Scientist: The target is a ComEA family DNA-binding protein from Anaerotignum sp., possibly a single domain of it.

Target sequence: MGTEITPEGLELRWSEDYKLFLPGTIDKININTADQETLESLPGVGEKLSTAIIKYREENGLFHSVDEIVNVSGIGIKKLNQMKEFIIVE

Starting minibinder: SLAKLRAALEFILDRLKEIEKYLKLSGSEKEDLKKIESLFEKLIKQEPNKSVFKSFYRQIRKEGKKFFSKLGMDKYFIILIQFLKKIKAQ

Every structure and binding effect here is computed rather than measured.

Would I79S+I87V be a gain or a loss for binding?

Colleague: A predicted gain, so both edits carry forward. In the binder's helix 4, I79 lies against target L22 and I26, while the smaller serine keeps only I26. V87 grazes target L10, and binder I81 now meets target S41. Less bulk may let the helix settle better, though neither edit is tested alone.

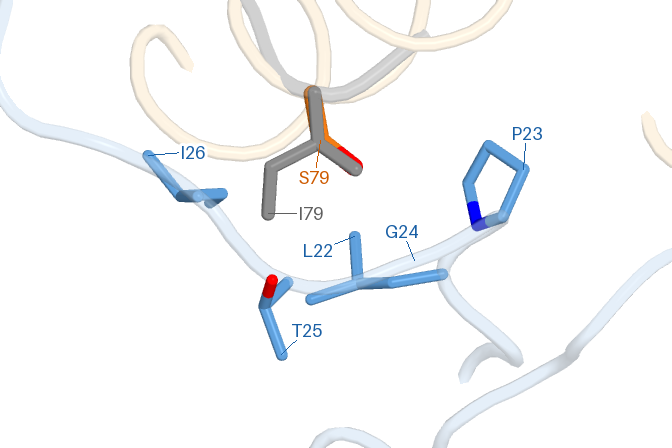
I79S near target L22 through I26, with the old side chain gray, the new one orange and target residues blue. In every panel, a dashed line is a polar contact in that particular model; only those that persist from model to model count as bonds in the text.

Scientist: Were the binder to carry I12N+F77Y, how would it fare against the best design so far?

Colleague: Likely better, and both edits stay. N12 in helix 1 reaches target F21, where isoleucine had no steady contact. Y77 rests against target S41 as phenylalanine did, with an added hydroxyl that may suit this polar spot. The binder also shifts, and its R61 gains a salt bridge to target E37.

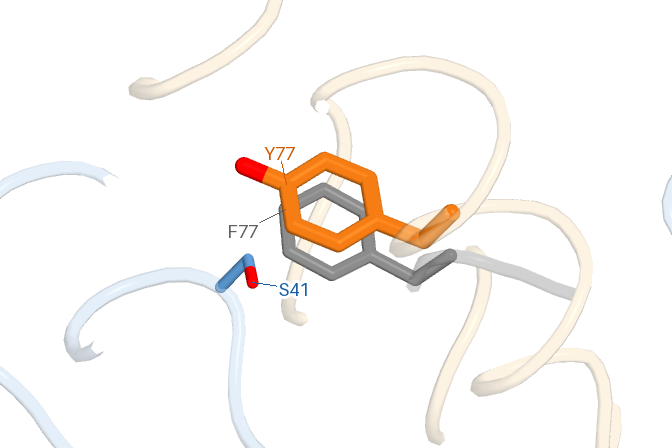
F77Y beside target S41.

Scientist: If we make R61W+I78T, do we lose affinity?

Colleague: Yes, predicted affinity falls sharply, and no reliable bound arrangement emerges. Binder R61 in helix 3 pairs with target E37 and E40, which neutral tryptophan cannot do. Binder I78 nestles against target I26, S41 and F86, a largely oily patch that probably suits threonine less well. Either edit could be responsible.

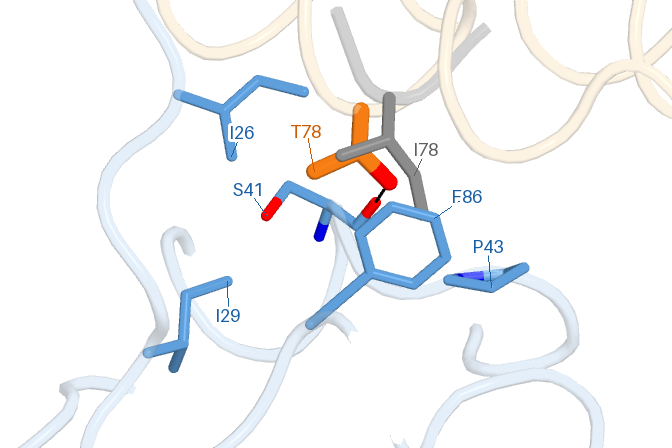
I78T among target I26, I29, S41, P43 and F86.

Scientist: True or false: Y57R+K85I makes it a weaker binder.

Colleague: False; predicted binding barely shifts, and the pair is not adopted. Binder I85 gives up lysine's salt bridge to target D35 and hydrogen bond to T38. Binder R57 replaces tyrosine's hydrogen bond to target E37 with a salt bridge, while binder R61 loses its own bridge there. Gains and losses may cancel.

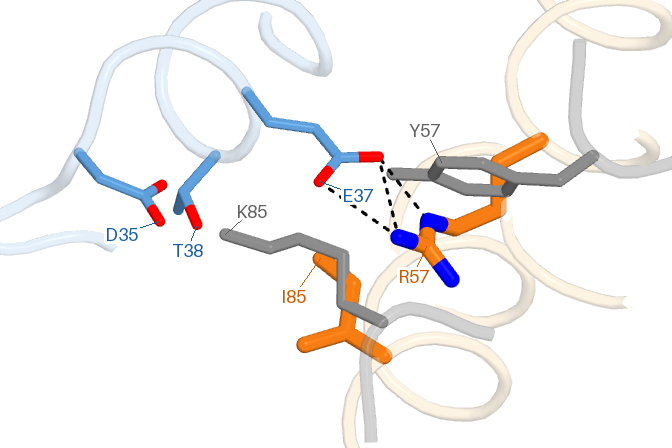
K85I and Y57R near target D35, E37 and T38.

Scientist: Could K85P+K86R cost the binder some of its grip?

Colleague: Yes, the modelled grip loosens greatly. R86 leaves target L20 to bond with D27 and the T25 backbone, but P85 loses target D35 and T38, and the binder moves. Proline lacks the backbone hydrogen a helix needs. Since isoleucine gave up the same bonds in a tolerated variant, I suspect distortion of helix 4.

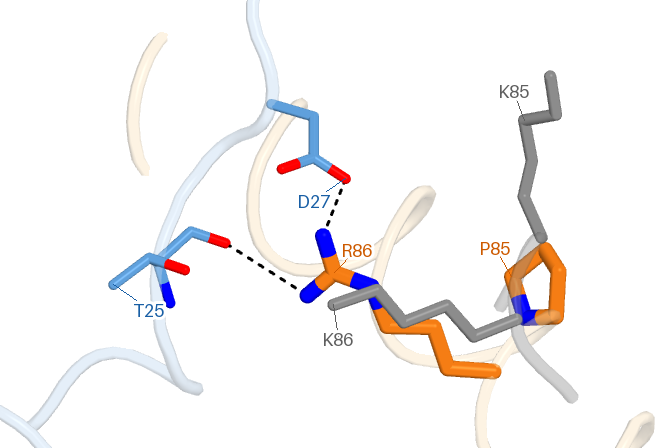
K86R and K85P near target T25 and D27, with the old binder laid onto the new pose.

Scientist: I'd welcome your opinion on whether K4R+R15Y+K75R pushes affinity up or down.

Colleague: Up, by prediction, making this the best design so far. Binder position 15 trades target L12 for L10 and P23, nonpolar surfaces that suit a tyrosine ring. R75 keeps target I26 and F86, adding a salt bridge to E85 and a hydrogen bond to the G24 backbone. R4 only brushes target L20. As the binder shifts, its F11 reaches target P23 and its S79 bonds to the G24 backbone. The credit belongs to the set.

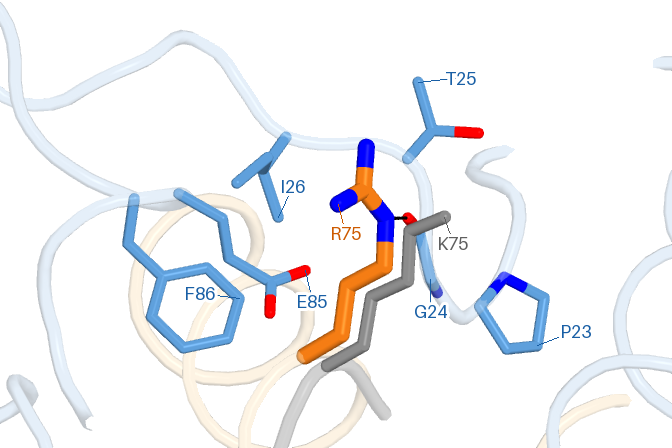
K75R near target P23 through I26, E85 and F86.

Scientist: Would K65I+S79T be a gain or a loss?

Colleague: A large predicted loss. Binder K65 donates hydrogen bonds to the backbone of target E40, L42 and V45, which isoleucine's side chain cannot do. T79 leaves target G24 and T25 for F21, and binder F11 and Y15 slip off target P23. The lysine's bonds look important, although threonine may contribute to the loss.

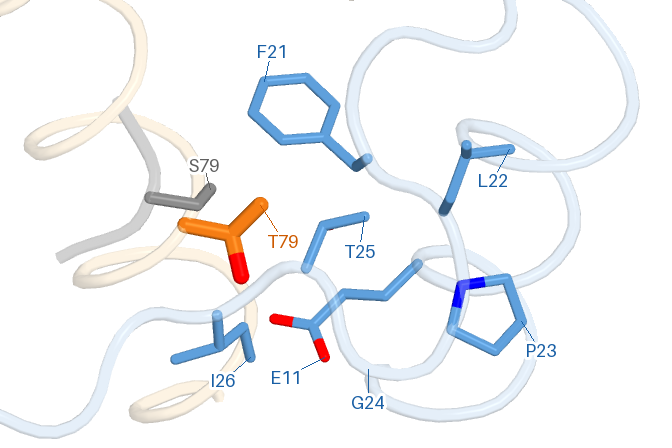
S79T near target E11 and F21 through I26.

Scientist: How would a binder carrying I78S+F83R fare?

Colleague: Likely far worse, with no trustworthy placement on the target. Binder I78 covers target I26, S41 and F86, and binder F83 lies against target F21. A small polar residue and a charged one presumably make poor substitutes on those mostly hydrophobic surfaces.

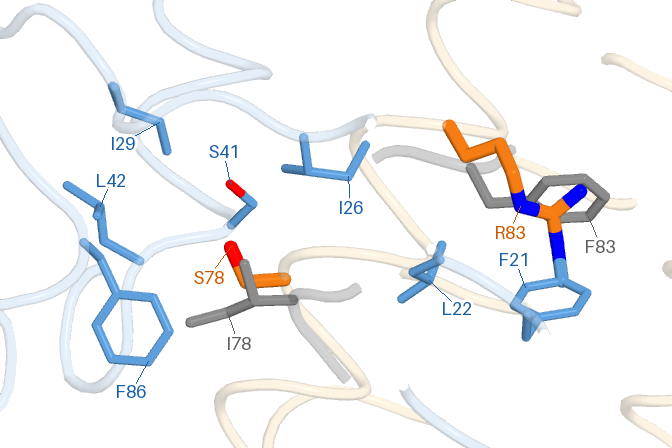
I78S and F83R near target F21, I26, S41 and F86.

Scientist: If we make F40H+K50R+S55K, do we lose affinity?

Colleague: Yes, computed affinity drops steeply. None of these positions, in helices 2 and 3, touches the target steadily before or after, so their contacts don't explain it. The binder shifts, with F11 leaving target P23 and R75 leaving target I26. Perhaps the edits disturb its own fold.

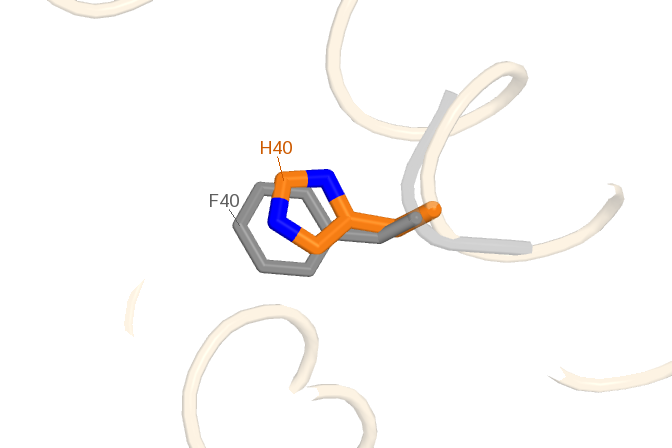
F40H, with the old binder laid onto the new pose and no target residue close enough to draw.

Scientist: True or false: Y15M+D74E weakens binding.

Colleague: True, it is predicted to become much weaker. M15 loses the ring's contacts with target L10 and P23 and merely skims L12. E74 keeps aspartate's charge but is longer, and hardly reaches target P43 and F86 in the altered pose. Shape may matter at either position.

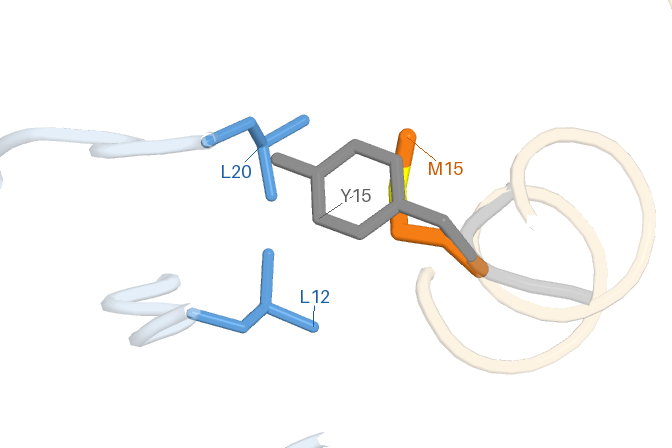
Y15M near target L12 and L20, with the old binder laid onto the new pose.

Scientist: Could F11A+Y15F+R61Y cost some grip?

Colleague: Yes, the predicted grip loosens. A11 loses phenylalanine's hold on target W14 and P23. F15 moves over to target W14, leaving L10 and P23. Y61 touches target E40 but cannot form arginine's salt bridges. The binder repositions, and its new contacts apparently fail to compensate.

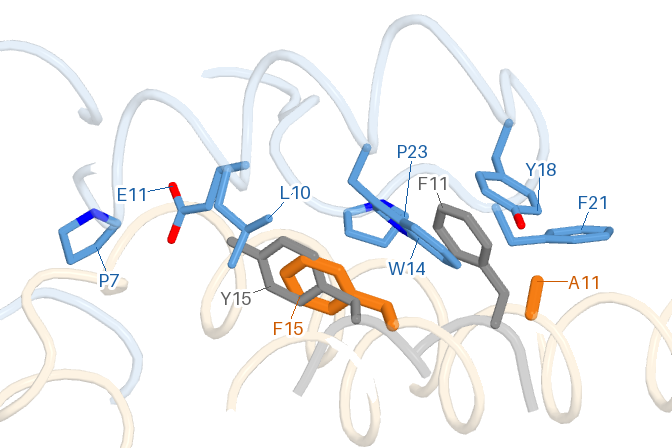
Y15F and F11A near target L10, W14, Y18 and P23.

Scientist: Does L23I+K65F+F83D push affinity up or down?

Colleague: Far down, in the model. F65 lies along target G44, V45 and G46, but lysine's backbone hydrogen bonds are gone. D83 bonds to the backbone of target F21, yet brings a charge beside hydrophobic L20 and F21. Binder loop position 23 stays off the target. New contacts seem a poor exchange when their chemistry is mismatched.

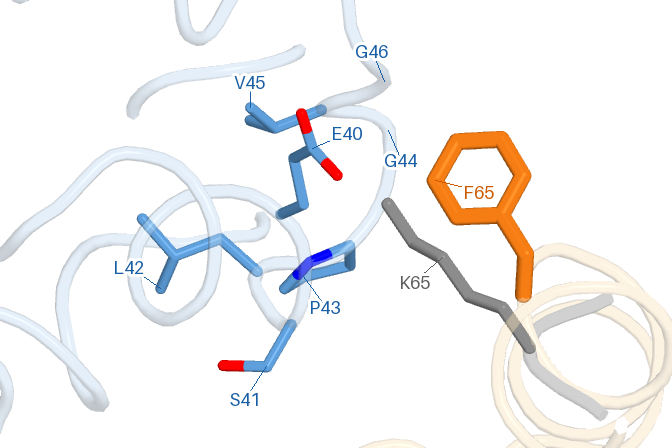
K65F beside target E40 through G46.

Scientist: Would R75S+S79I+Q82A be a gain or a loss?

Colleague: A heavy predicted loss, leaving the binding pose uncertain. These edits strip helix 4 of the side chains that bond to target E85 and the backbone of G24 and D27. Isoleucine also restores bulk beside target G24. Together they probably undo the fit to that loop.

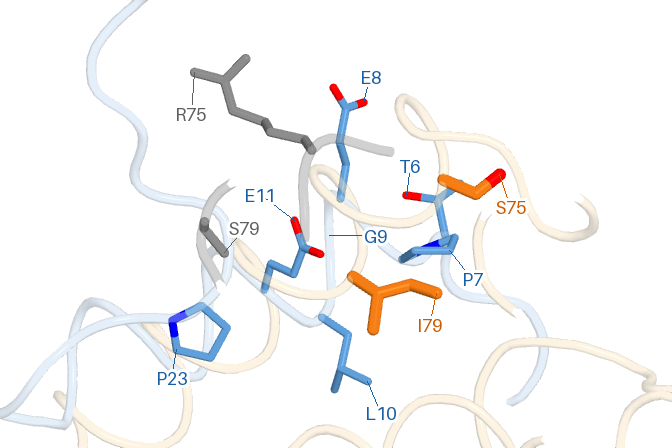
R75S and S79I near target T6 through E11 and P23, with the variant laid onto the earlier design's pose.

Scientist: Were the binder to carry R4Y+S69N, how would it fare?

Colleague: Likely on par with the best design so far, which stays unchanged. Binder position 4 swaps a glancing touch on target L20 for one on D17, and N69 just reaches target P43. Both seem too peripheral to matter much.

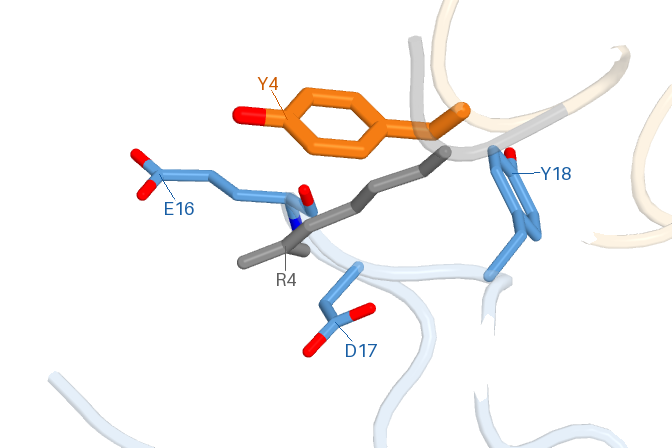
R4Y near target E16, D17 and Y18, with the old binder laid onto the new pose.

Scientist: If we make Y57R+R75K+K85A, do we lose affinity?

Colleague: Yes, a great deal is predicted to go. K75 keeps the bridge to target E85 but loses I26 and the G24 hydrogen bond. A85 abandons target D35 and T38, and this time R57 forms no bridge to target E37. Binder R61 also loses its bridge to target E40, so several losses may add up.

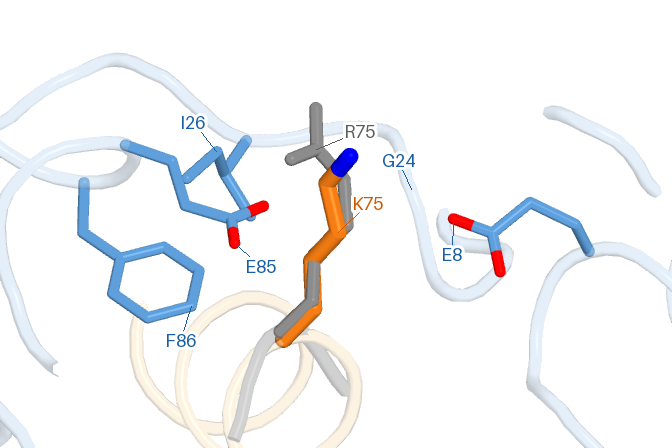
R75K near target E8, G24, I26, E85 and F86.

Scientist: True or false: Y15H+I78V makes it a weaker binder.

Colleague: True, far weaker by prediction. H15 leaves target L10 and P23 for W14 and Y18 as the binder shifts. V78 keeps target F86 but loses I26 and S41. Valine is still hydrophobic, so reach may matter as well, though histidine shares the suspicion.

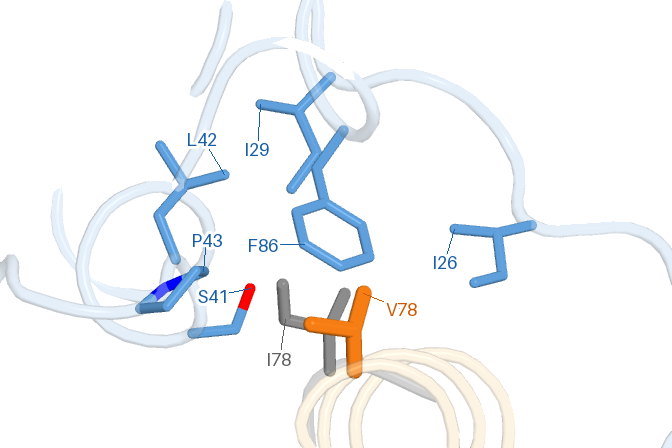
I78V among target I26, I29, S41, L42, P43 and F86.

Scientist: Could A7N+A8R+Y57M cost some grip?

Colleague: Yes, the computed grip slackens severely. N7 grazes target Y18 and R8 leans on it, while M57 loses tyrosine's hydrogen bond to target E37. Binder F11 also leaves target P23. Larger side chains replacing the alanines may nudge helix 1 out of place.

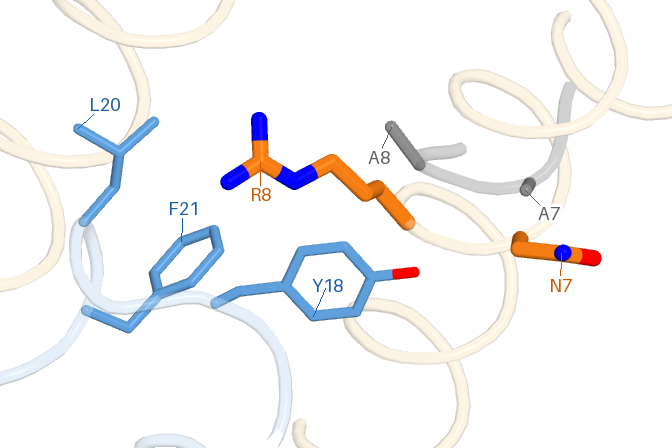
A8R and A7N near target Y18, L20 and F21.

Scientist: What is your view on A8Q+Y77H: up or down?

Colleague: Down, the prediction says. Q8 only skims target L20 and F21, adding little over alanine, and H77 makes slighter contact with target S41 than tyrosine does. The smaller ring may cover that spot less well, but these modest changes give no firm explanation.

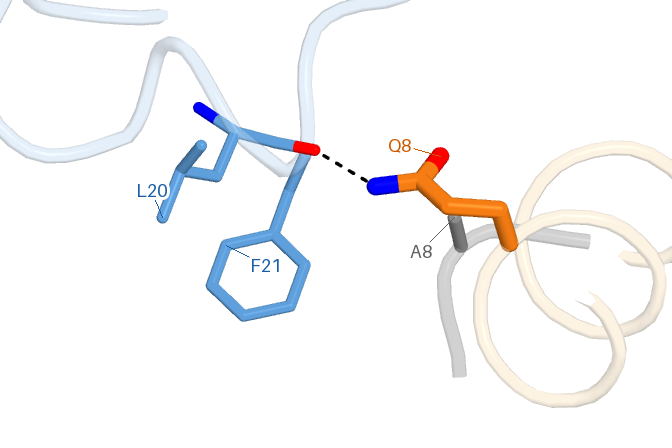
A8Q near target L20 and F21.

Scientist: Would N12R+S69N+R75K be a gain or a loss?

Colleague: Neither one, as predicted, so it is not adopted. R12 settles against target P23 and N69 brushes P43. K75 still meets target G24 and F86, but arginine's salt bridge and hydrogen bond disappear, as does binder S79's bond to target G24. Those bonds look dispensable here, perhaps because R12 compensates.

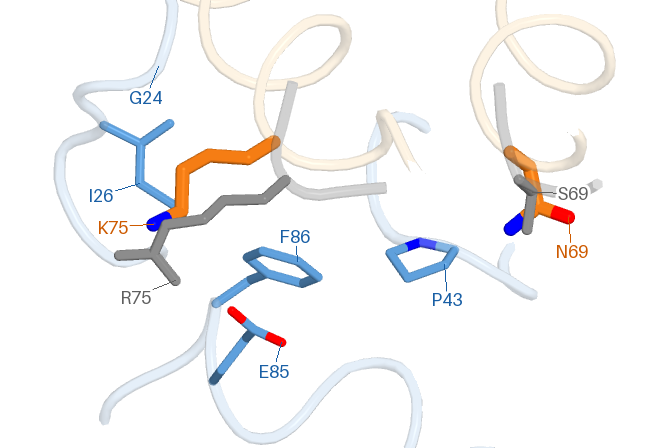
R75K and S69N near target G24, I26, P43, E85 and F86.

Scientist: Which design is best overall?

Colleague: The one combining K4R+I12N+R15Y+K75R+F77Y+I79S+I87V. It is predicted to bind far better than the start, with a confidently modelled interface.

Final sequence: SLARLRAALEFNLDYLKEIEKYLKLSGSEKEDLKKIESLFEKLIKQEPNKSVFKSFYRQIRKEGKKFFSKLGMDRYYISLIQFLKKVKAQ

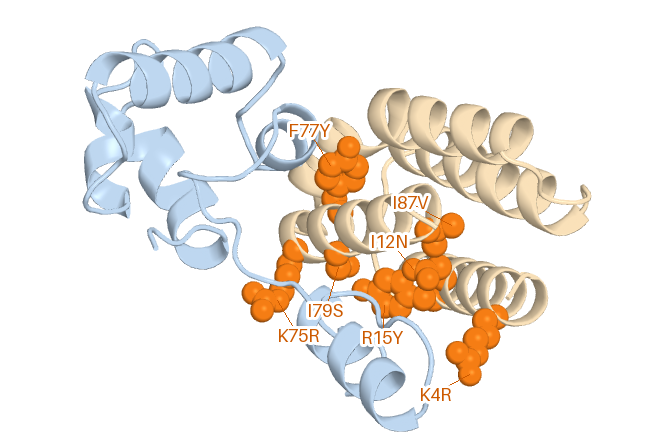
The final complex, with the target pale blue, the binder pale orange and side chains that differ from the start as orange spheres.

Scientist: What does this target want from a binder?

Colleague: The predictions favor hydrophobic cover flanked by well-placed polar groups, though grouped edits make each assignment an inference. On helix 1, they favor aromatic F11 and Y15 around target L10, W14 and P23. On helix 4, they favor I78 against target I26 and F86, F83 against target F21, a large ring at 77 by target S41, and short D74 by target P43. Small S79 and a long, positive residue at 75 suit the target's G24 loop, with binder Q82 bonding to the target's D27 backbone.

On helix 3, they favor positive R61 facing target E37 and E40, and K65 bonding to the backbone of target E40, L42 and V45. Binder K85 pairs with target D35 but appears replaceable in some combinations, and binder positions 4 and 69 look tolerant.

They disfavor shrinking binder I78, charging position 83, making 61 or 65 hydrophobic, enlarging 8 or 79, and putting proline in helix 4. Even edits away from the interface can accompany a large predicted loss.